# Side-chain swaps in a nanobody against a MarR family regulator

This site on a DNA-binding transcriptional regulator of the MarR family posed a problem of mixed chemistry. A polar helix end ran into a glycine-proline loop, and nearby aliphatic side chains lay among lysines and arginines. A binder covering such a surface has to replace the hydrogen bonds to water that it removes, while fitting both shape and charge.

Target sequence: MPSKTFQQSVLDLMQAVGLLLRRARNEGGTSELSMTESVVMSRLANDGPATTAALARAEGMKPQSMGTTVNSLEEMGIVKRKPHATDGRQMLIELTPKGVQLRKQNREAKQMWLSQAIAELDADERDTLFRAADIIRKLAGK

Starting nanobody: EVQLVESGGGVVQPGGSLRLSCVASRILFFLYSYAWYRQTPGNQRDWLATINSKGRTNYADSVKGRFTVSRDNAKNTVYLQMNSLRPEDTALYYCRDMADGYWGQGTLVTVSS

A model of the two together, with the target as the first chain:
Amino acid sequence: MPSKTFQQSVLDLMQAVGLLLRRARNEGGTSELSMTESVVMSRLANDGPATTAALARAEGMKPQSMGTTVNSLEEMGIVKRKPHATDGRQMLIELTPKGVQLRKQNREAKQMWLSQAIAELDADERDTLFRAADIIRKLAGK
Amino acid sequence: EVQLVESGGGVVQPGGSLRLSCVASRILFFLYSYAWYRQTPGNQRDWLATINSKGRTNYADSVKGRFTVSRDNAKNTVYLQMNSLRPEDTALYYCRDMADGYWGQGTLVTVSS
Repeated sequence: MPSKTFQQSVLDLMQAVGLLLRRARNEGGTSELSMTESVVMSRLANDGPATTAALARAEGMKPQSMGTTVNSLEEMGIVKRKPHATDGRQMLIELTPKGVQLRKQNREAKQMWLSQAIAELDADERDTLFRAADIIRKLAGK
Repeated sequence: EVQLVESGGGVVQPGGSLRLSCVASRILFFLYSYAWYRQTPGNQRDWLATINSKGRTNYADSVKGRFTVSRDNAKNTVYLQMNSLRPEDTALYYCRDMADGYWGQGTLVTVSS
């Protein structure tokens, strides 16, 4: 077992990273999307087109509730429906160019906030943080 | 701006195989999702496959079981292995960066007897 000091440091790191990510998420939202709408948008971007049923299963939601979410995104022009290649009764949900652009804009808002926050650090703190990013990349790539 | 460069296209007989590559210029490549699309003249680009940052894959039914998308994060490269090729697979194949929606220039695959 690692020492208690090591274990506490690991927990502290997890908590600190979590706080930073939650704050960045809050700064990235520039639209009136619900949490569920944002999650669906992200899943479509990261995993590709999916049926409403597949989205509902992936997010642990009832099909009717996911249907409402998808309809809302479609009304906003963020997603579109297209026929399933082998089952014409099913419709695949796919991000539109507007949906892709909105994700880009939200990410850019997060980056702007973080850049401004980092600029307020002293040079030693900035250097330490950027070296930590290399370490985080190494850990995540294992 | 992300640059995407596809390669590996060519002429192949039905039943043959090709492996396409897409090299991305993104520094933190491993954080992002990439997709393959194809386009025939006069038609929209059709989605084929997506691979997310954790390596999970998703395929269009038309290519499932024949095509495999993979990634090599050390080389900033996404691959599309295409097996059991058919004449209807003839198309211009594109790689897409799903973070910003950028497209590559495409690589041509021709399947003909």

All structures and effects on binding came from a model's predictions, and none was measured. Residues are numbered sequentially along each chain, without an antibody numbering scheme. Each variant was made from, and compared with, the current lead, initially the starting nanobody.

## S33->T and N52->L

Swapping binder S33->T in CDR1 and N52->L in CDR2 made the modelled interaction much weaker. Both original residues had rested against target N46. S33 had also hydrogen-bonded to its side chain and backbone, and N52 to target D47.

The variant had no reliable pose. Leucine cannot supply asparagine's side-chain hydrogen bonds, and threonine adds a methyl beside the hydroxyl, so either swap could have been responsible.

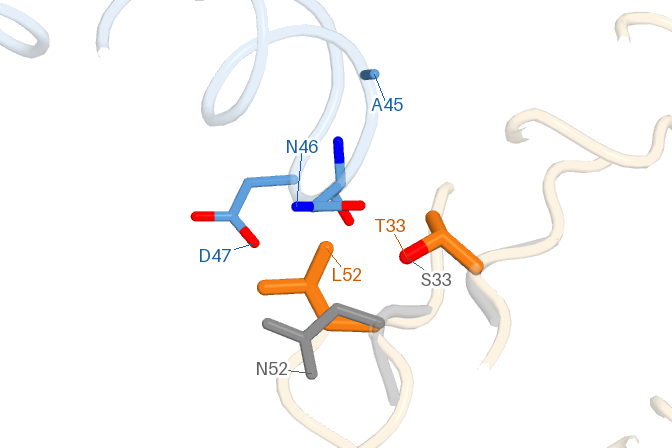
S33->T and N52->L laid onto the earlier pose, with old side chains gray, new ones orange, and target A45, N46 and D47 blue. These views use one predicted model apiece and draw its polar contacts as dashes; some don't hold up in repeat predictions, and the text doesn't count them.

## S33->R and Y102->I

The calculation strongly disfavored S33->R combined with Y102->I in CDR3. In the current lead, S33 hydrogen-bonded to target N46 and Y102 to target K104. Arginine may have been too long for the serine's place, and isoleucine lacks tyrosine's hydroxyl. The variant could not be placed with confidence, and the two effects could not be separated.

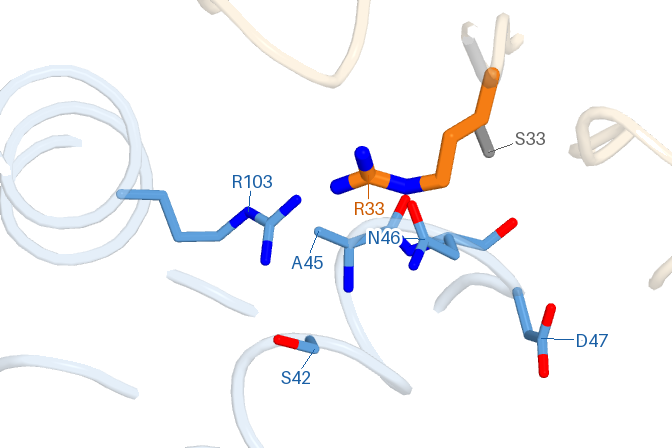
S33->R laid onto the earlier pose, with target S42, A45, N46, D47 and R103.

## T50->L

With T50->L in CDR2, the modelled interaction became far weaker. Threonine had sat against target D47 and G48, where the helix turned into the loop. Leucine yielded no dependable pose, suggesting that this close approach left little room for a larger, wholly nonpolar side chain.

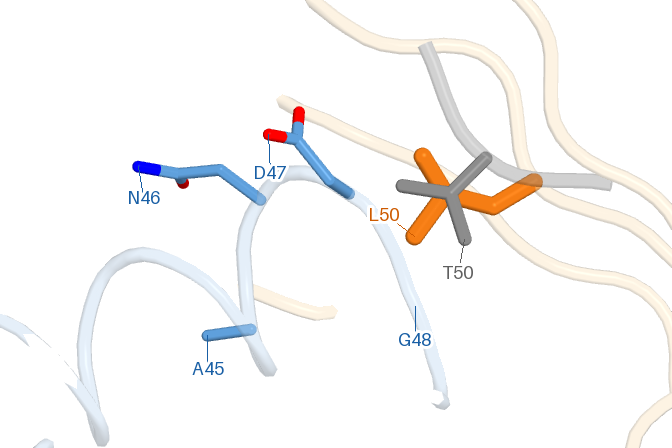
T50->L beside target A45, N46, D47 and G48.

## N58->K

The CDR2 swap N58->K was heavily disfavored by the calculation. Asparagine had hydrogen-bonded to the backbone of target D47 and P49, whereas lysine left the pose uncertain. Backbone groups demand a partner at a precise distance and angle, which a short amide probably supplied better than a long, flexible cation.

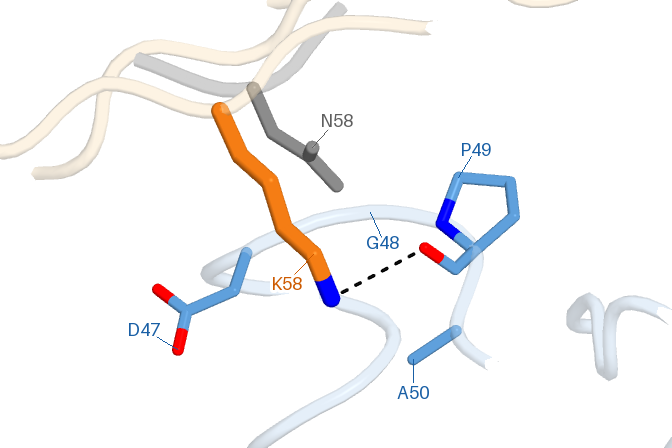
N58->K beside target D47, G48, P49 and A50.

## A99->D

A99->D in CDR3 weakened the modelled interaction. Alanine had only grazed target K104 and R107. An acid might seem suited to those neighbors, yet no convincing pose emerged. Perhaps the carboxylate lost water without reaching a good salt-bridge geometry.

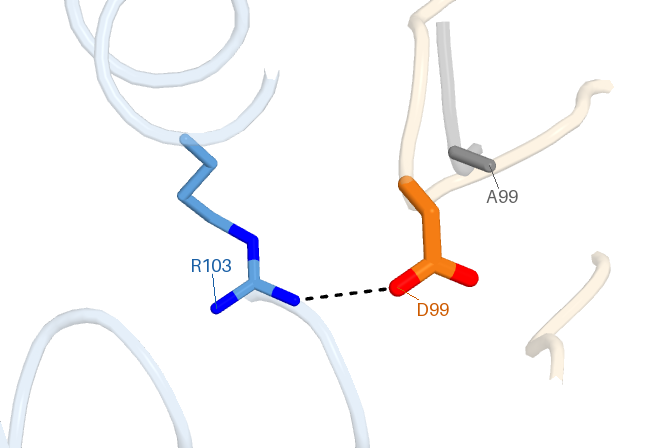
A99->D with target R103.

## K54->E

K54->E in CDR2 strengthened the modelled interaction, and this variant became the current lead. Neither lysine nor glutamate made a lasting target contact. Elsewhere, binder F30 lost its packing against target R137, and binder N58 its hydrogen bond to the backbone of target P49. The contacts did not explain the gain, although a longer-range effect of reversing the charge was possible.

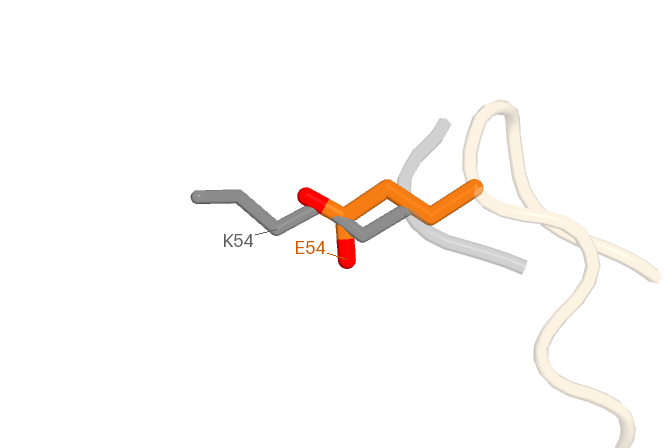
K54->E, with no target residue near enough to be drawn.

## R96->V

The calculation disfavored R96->V in CDR3. Valine, like arginine, merely brushed target V100, and the pose shifted. Binder D46 gained a salt bridge to target K80, while binder N58 and D61 gained hydrogen bonds to the backbone of target P49 and A85, respectively.

However, D61 stopped packing against target H84, and binder D100 lost its salt bridge to target R107. A small hydrophobe apparently offered too little to compensate for the rearrangement.

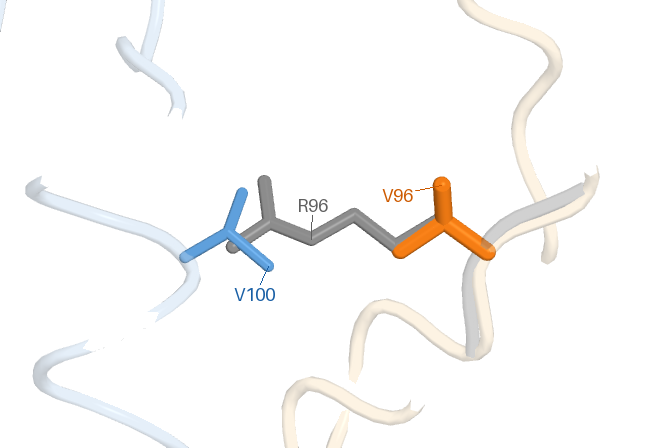
R96->V near target V100, with the old binder laid onto the new pose.

## Y102->R

After Y102->R, the modelled interaction was essentially unchanged, and the swap was not kept. Tyrosine lay at the edge of contact with target K104 in the current lead, and arginine found no regular partner. Binder N52 gained packing against target N46, but binder S33 lost its bond to that residue's backbone, and binder R26 approached the like-charged target R107. These changes may have cancelled out.

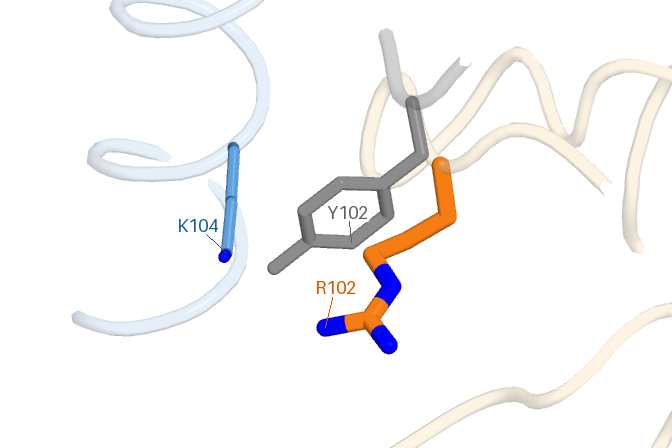
Y102->R with target K104.

## S33->V and R96->W

Together, S33->V and R96->W were favored by the calculation, and both were carried forward. Valine gave up serine's hydrogen bond to the backbone of target N46 but stayed packed against that residue. Tryptophan, like arginine before it, only skimmed target V100.

Binder F30, Q44 and D46 gained packing against target R137, K82 and A85, respectively, while binder W47 and D61 lost theirs against target G48 and H84. A better overall fit may have outweighed the lost hydrogen bond, but this variant could not assign the gain to either swap.

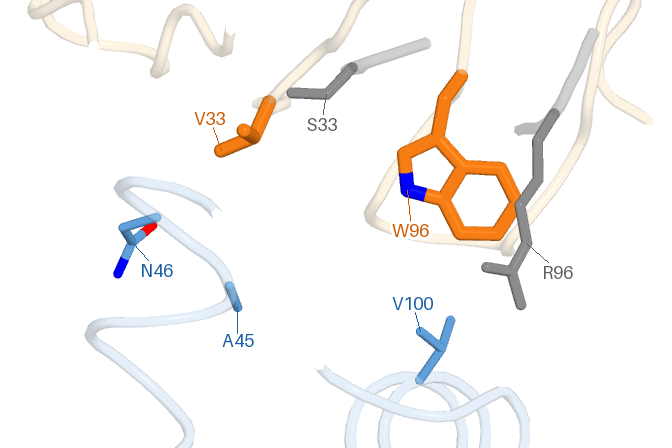
S33->V and R96->W with target A45, N46 and V100.

## Y32->D and Y102->R

Pairing Y32->D in CDR1 with Y102->R made the modelled interaction stronger, and both swaps joined the current lead. Position 32 had no persistent target contact before or after, and position 102 lost its marginal one with target K104.

The gains appeared elsewhere. Binder W96 settled against target V100, and binder M98 against target L95 and V100, although binder D100 ceased packing against K104. The pair may have helped indirectly, by seating CDR3 on this nonpolar patch. Y102->R had been neutral in an earlier background, but Y32->D was never tested alone.

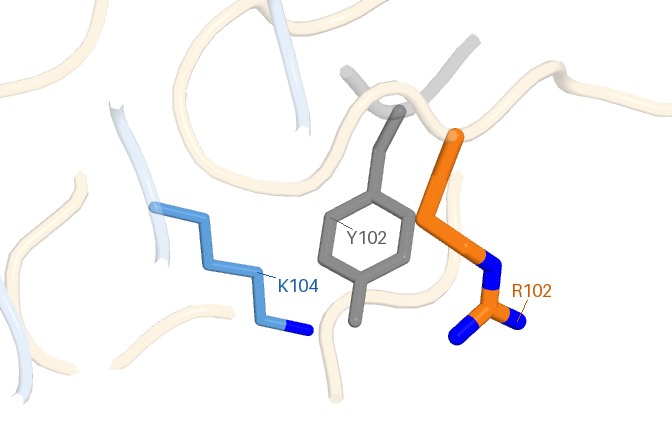
Y102->R near target K104.

## V33->S and W96->L

The variant carrying V33->S and W96->L had a much weaker modelled interaction. Serine packed against target N46 and hydrogen-bonded to it, but leucine failed to keep tryptophan's contact with target V100.

The pose moved, bringing binder W47 against target G48 and binder N52 against N46. Binder Q44 lost its packing with target K82, as did binder M98 with target L95 and V100. The added hydrogen bond seemed a poor exchange for that nonpolar contact.

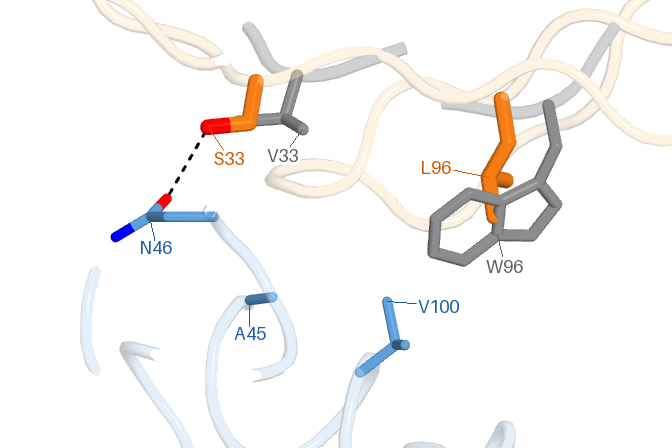
V33->S and W96->L with target A45, N46 and V100.

## L28->D and V33->S

Two CDR1 swaps, L28->D and V33->S, were jointly disfavored by the calculation. Neither residue at position 28 engaged the target consistently. Where valine had packed against target N46, serine only grazed A45 and N46. Binder Q44 again came away from target K82, and binder M98 from target L95 and V100, even though W96 was retained.

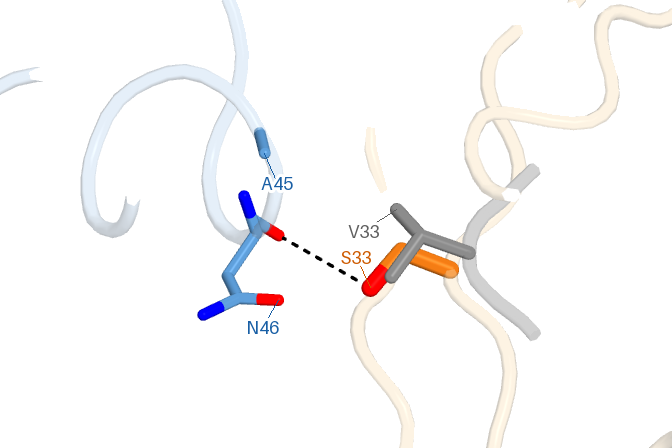
V33->S with target A45 and N46.

## V33->S

On its own, V33->S greatly weakened the modelled interaction. Firm contact with target N46 gave way to a light touch on A45 and N46, and binder M98 lost its packing against target L95 and V100.

This variant isolated valine's contribution in the current lead. All three variants that restored serine loosened M98, suggesting that the branched side chain helped position CDR3. The milder loss alongside L28->D hinted at some compensation from that swap, which the contacts did not explain.

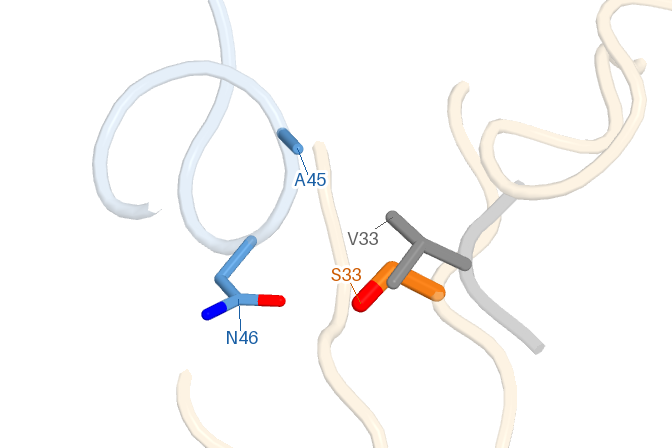
V33->S beside target A45 and N46.

## F30->E and N52->Y

The calculation strongly disfavored F30->E in CDR1 together with N52->Y. Phenylalanine had lain against target R137, and asparagine had hydrogen-bonded to target D47. No trustworthy pose remained. Glutamate can pair with arginine but lacks a broad aromatic face, and tyrosine may have crowded the helix end. Either could have caused the loss.

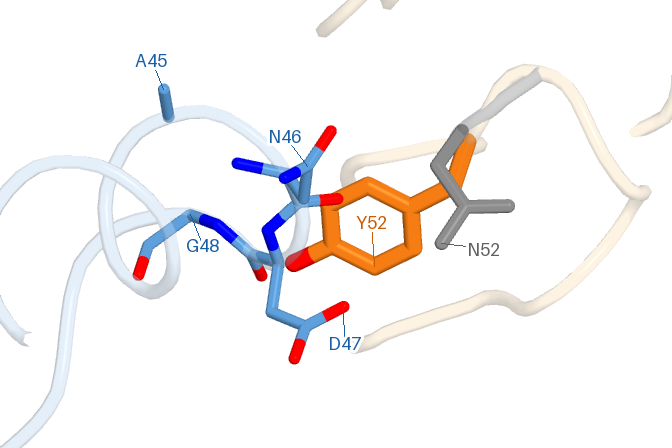
N52->Y laid onto the earlier pose, with target A45, N46, D47 and G48.

## N58->R and M98->H

With N58->R and M98->H, the modelled interaction grew far weaker. N58 had hydrogen-bonded to the backbone of target D47, while M98 had nestled among target A45, L95, V100 and R103.

The variant's placement was unresolved. Arginine resembled the long cation already disfavored at position 58, and rigid, polar histidine was probably a poor substitute for flexible methionine, though their separate costs were unknown.

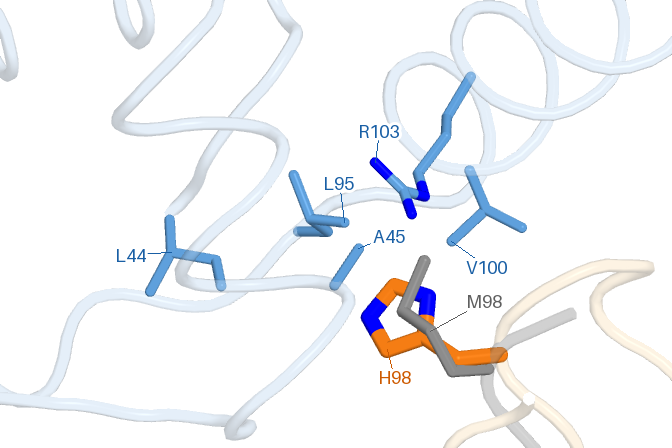
M98->H with target L44, A45, L95, V100 and R103.

## V33->Y and R56->A

V33->Y, combined with R56->A in CDR2, was sharply disfavored by the calculation. Valine had rested against target N46, and R56 had formed a salt bridge with target D47. The model found no secure arrangement for the variant. Alanine removed the charge and tyrosine may have overfilled valine's space, so both were plausible causes.

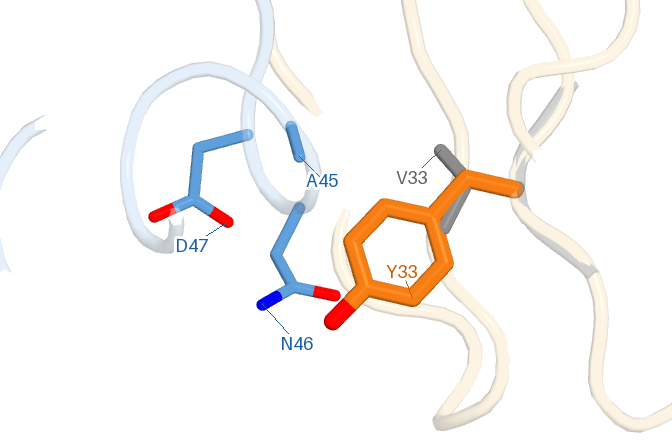
V33->Y laid onto the earlier pose, with target A45, N46 and D47.

## The design with Y32->D, S33->V, K54->E, R96->W and Y102->R

The best design overall carried these five swaps. Its modelled interaction was much stronger than that of the starting nanobody, and its interface was predicted with moderate confidence.

Final sequence: EVQLVESGGGVVQPGGSLRLSCVASRILFFLDVYAWYRQTPGNQRDWLATINSEGRTNYADSVKGRFTVSRDNAKNTVYLQMNSLRPEDTALYYCWDMADGRWGQGTLVTVSS

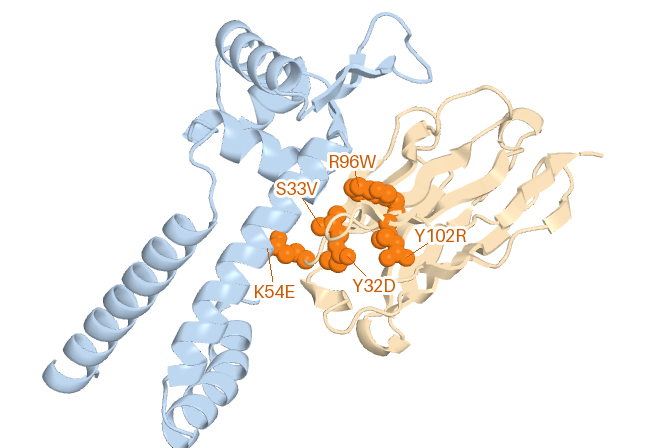
The whole final complex, with the target pale blue, the binder pale orange, and side chains that differ from the start as orange spheres.

## What the predictions favored

Around target N46, D47 and G48, the predictions favored compact binder residues: valine at 33, threonine at 50, and hydrogen-bonding asparagines at 52 and 58, with R56 supplying a salt bridge to D47. On the target's L95 and V100 patch, they favored a design presenting flexible, nonpolar M98 and aromatic W96. Single swaps supported the choices at 33, 50 and 58 most directly.

Around this core, binder D100 paired with target K104 and R107, and binder F30 and W47 covered target R137 and P49. In the framework, Y37 hydrogen-bonded to target E94, while Q44 and the backbone of R45 met target K82. Glutamate was favored at binder position 54 despite having no stable contact.

The calculation disfavored serine at binder position 33 once CDR3 was seated, as well as leucine at 50, lysine at 58, valine at 96 and aspartate at 99. Bulky residues at 33 or 52 also looked best avoided, though they were tried only in pairs. Overall, the predictions favored a close fit at the helix end together with continued packing on the nonpolar patch.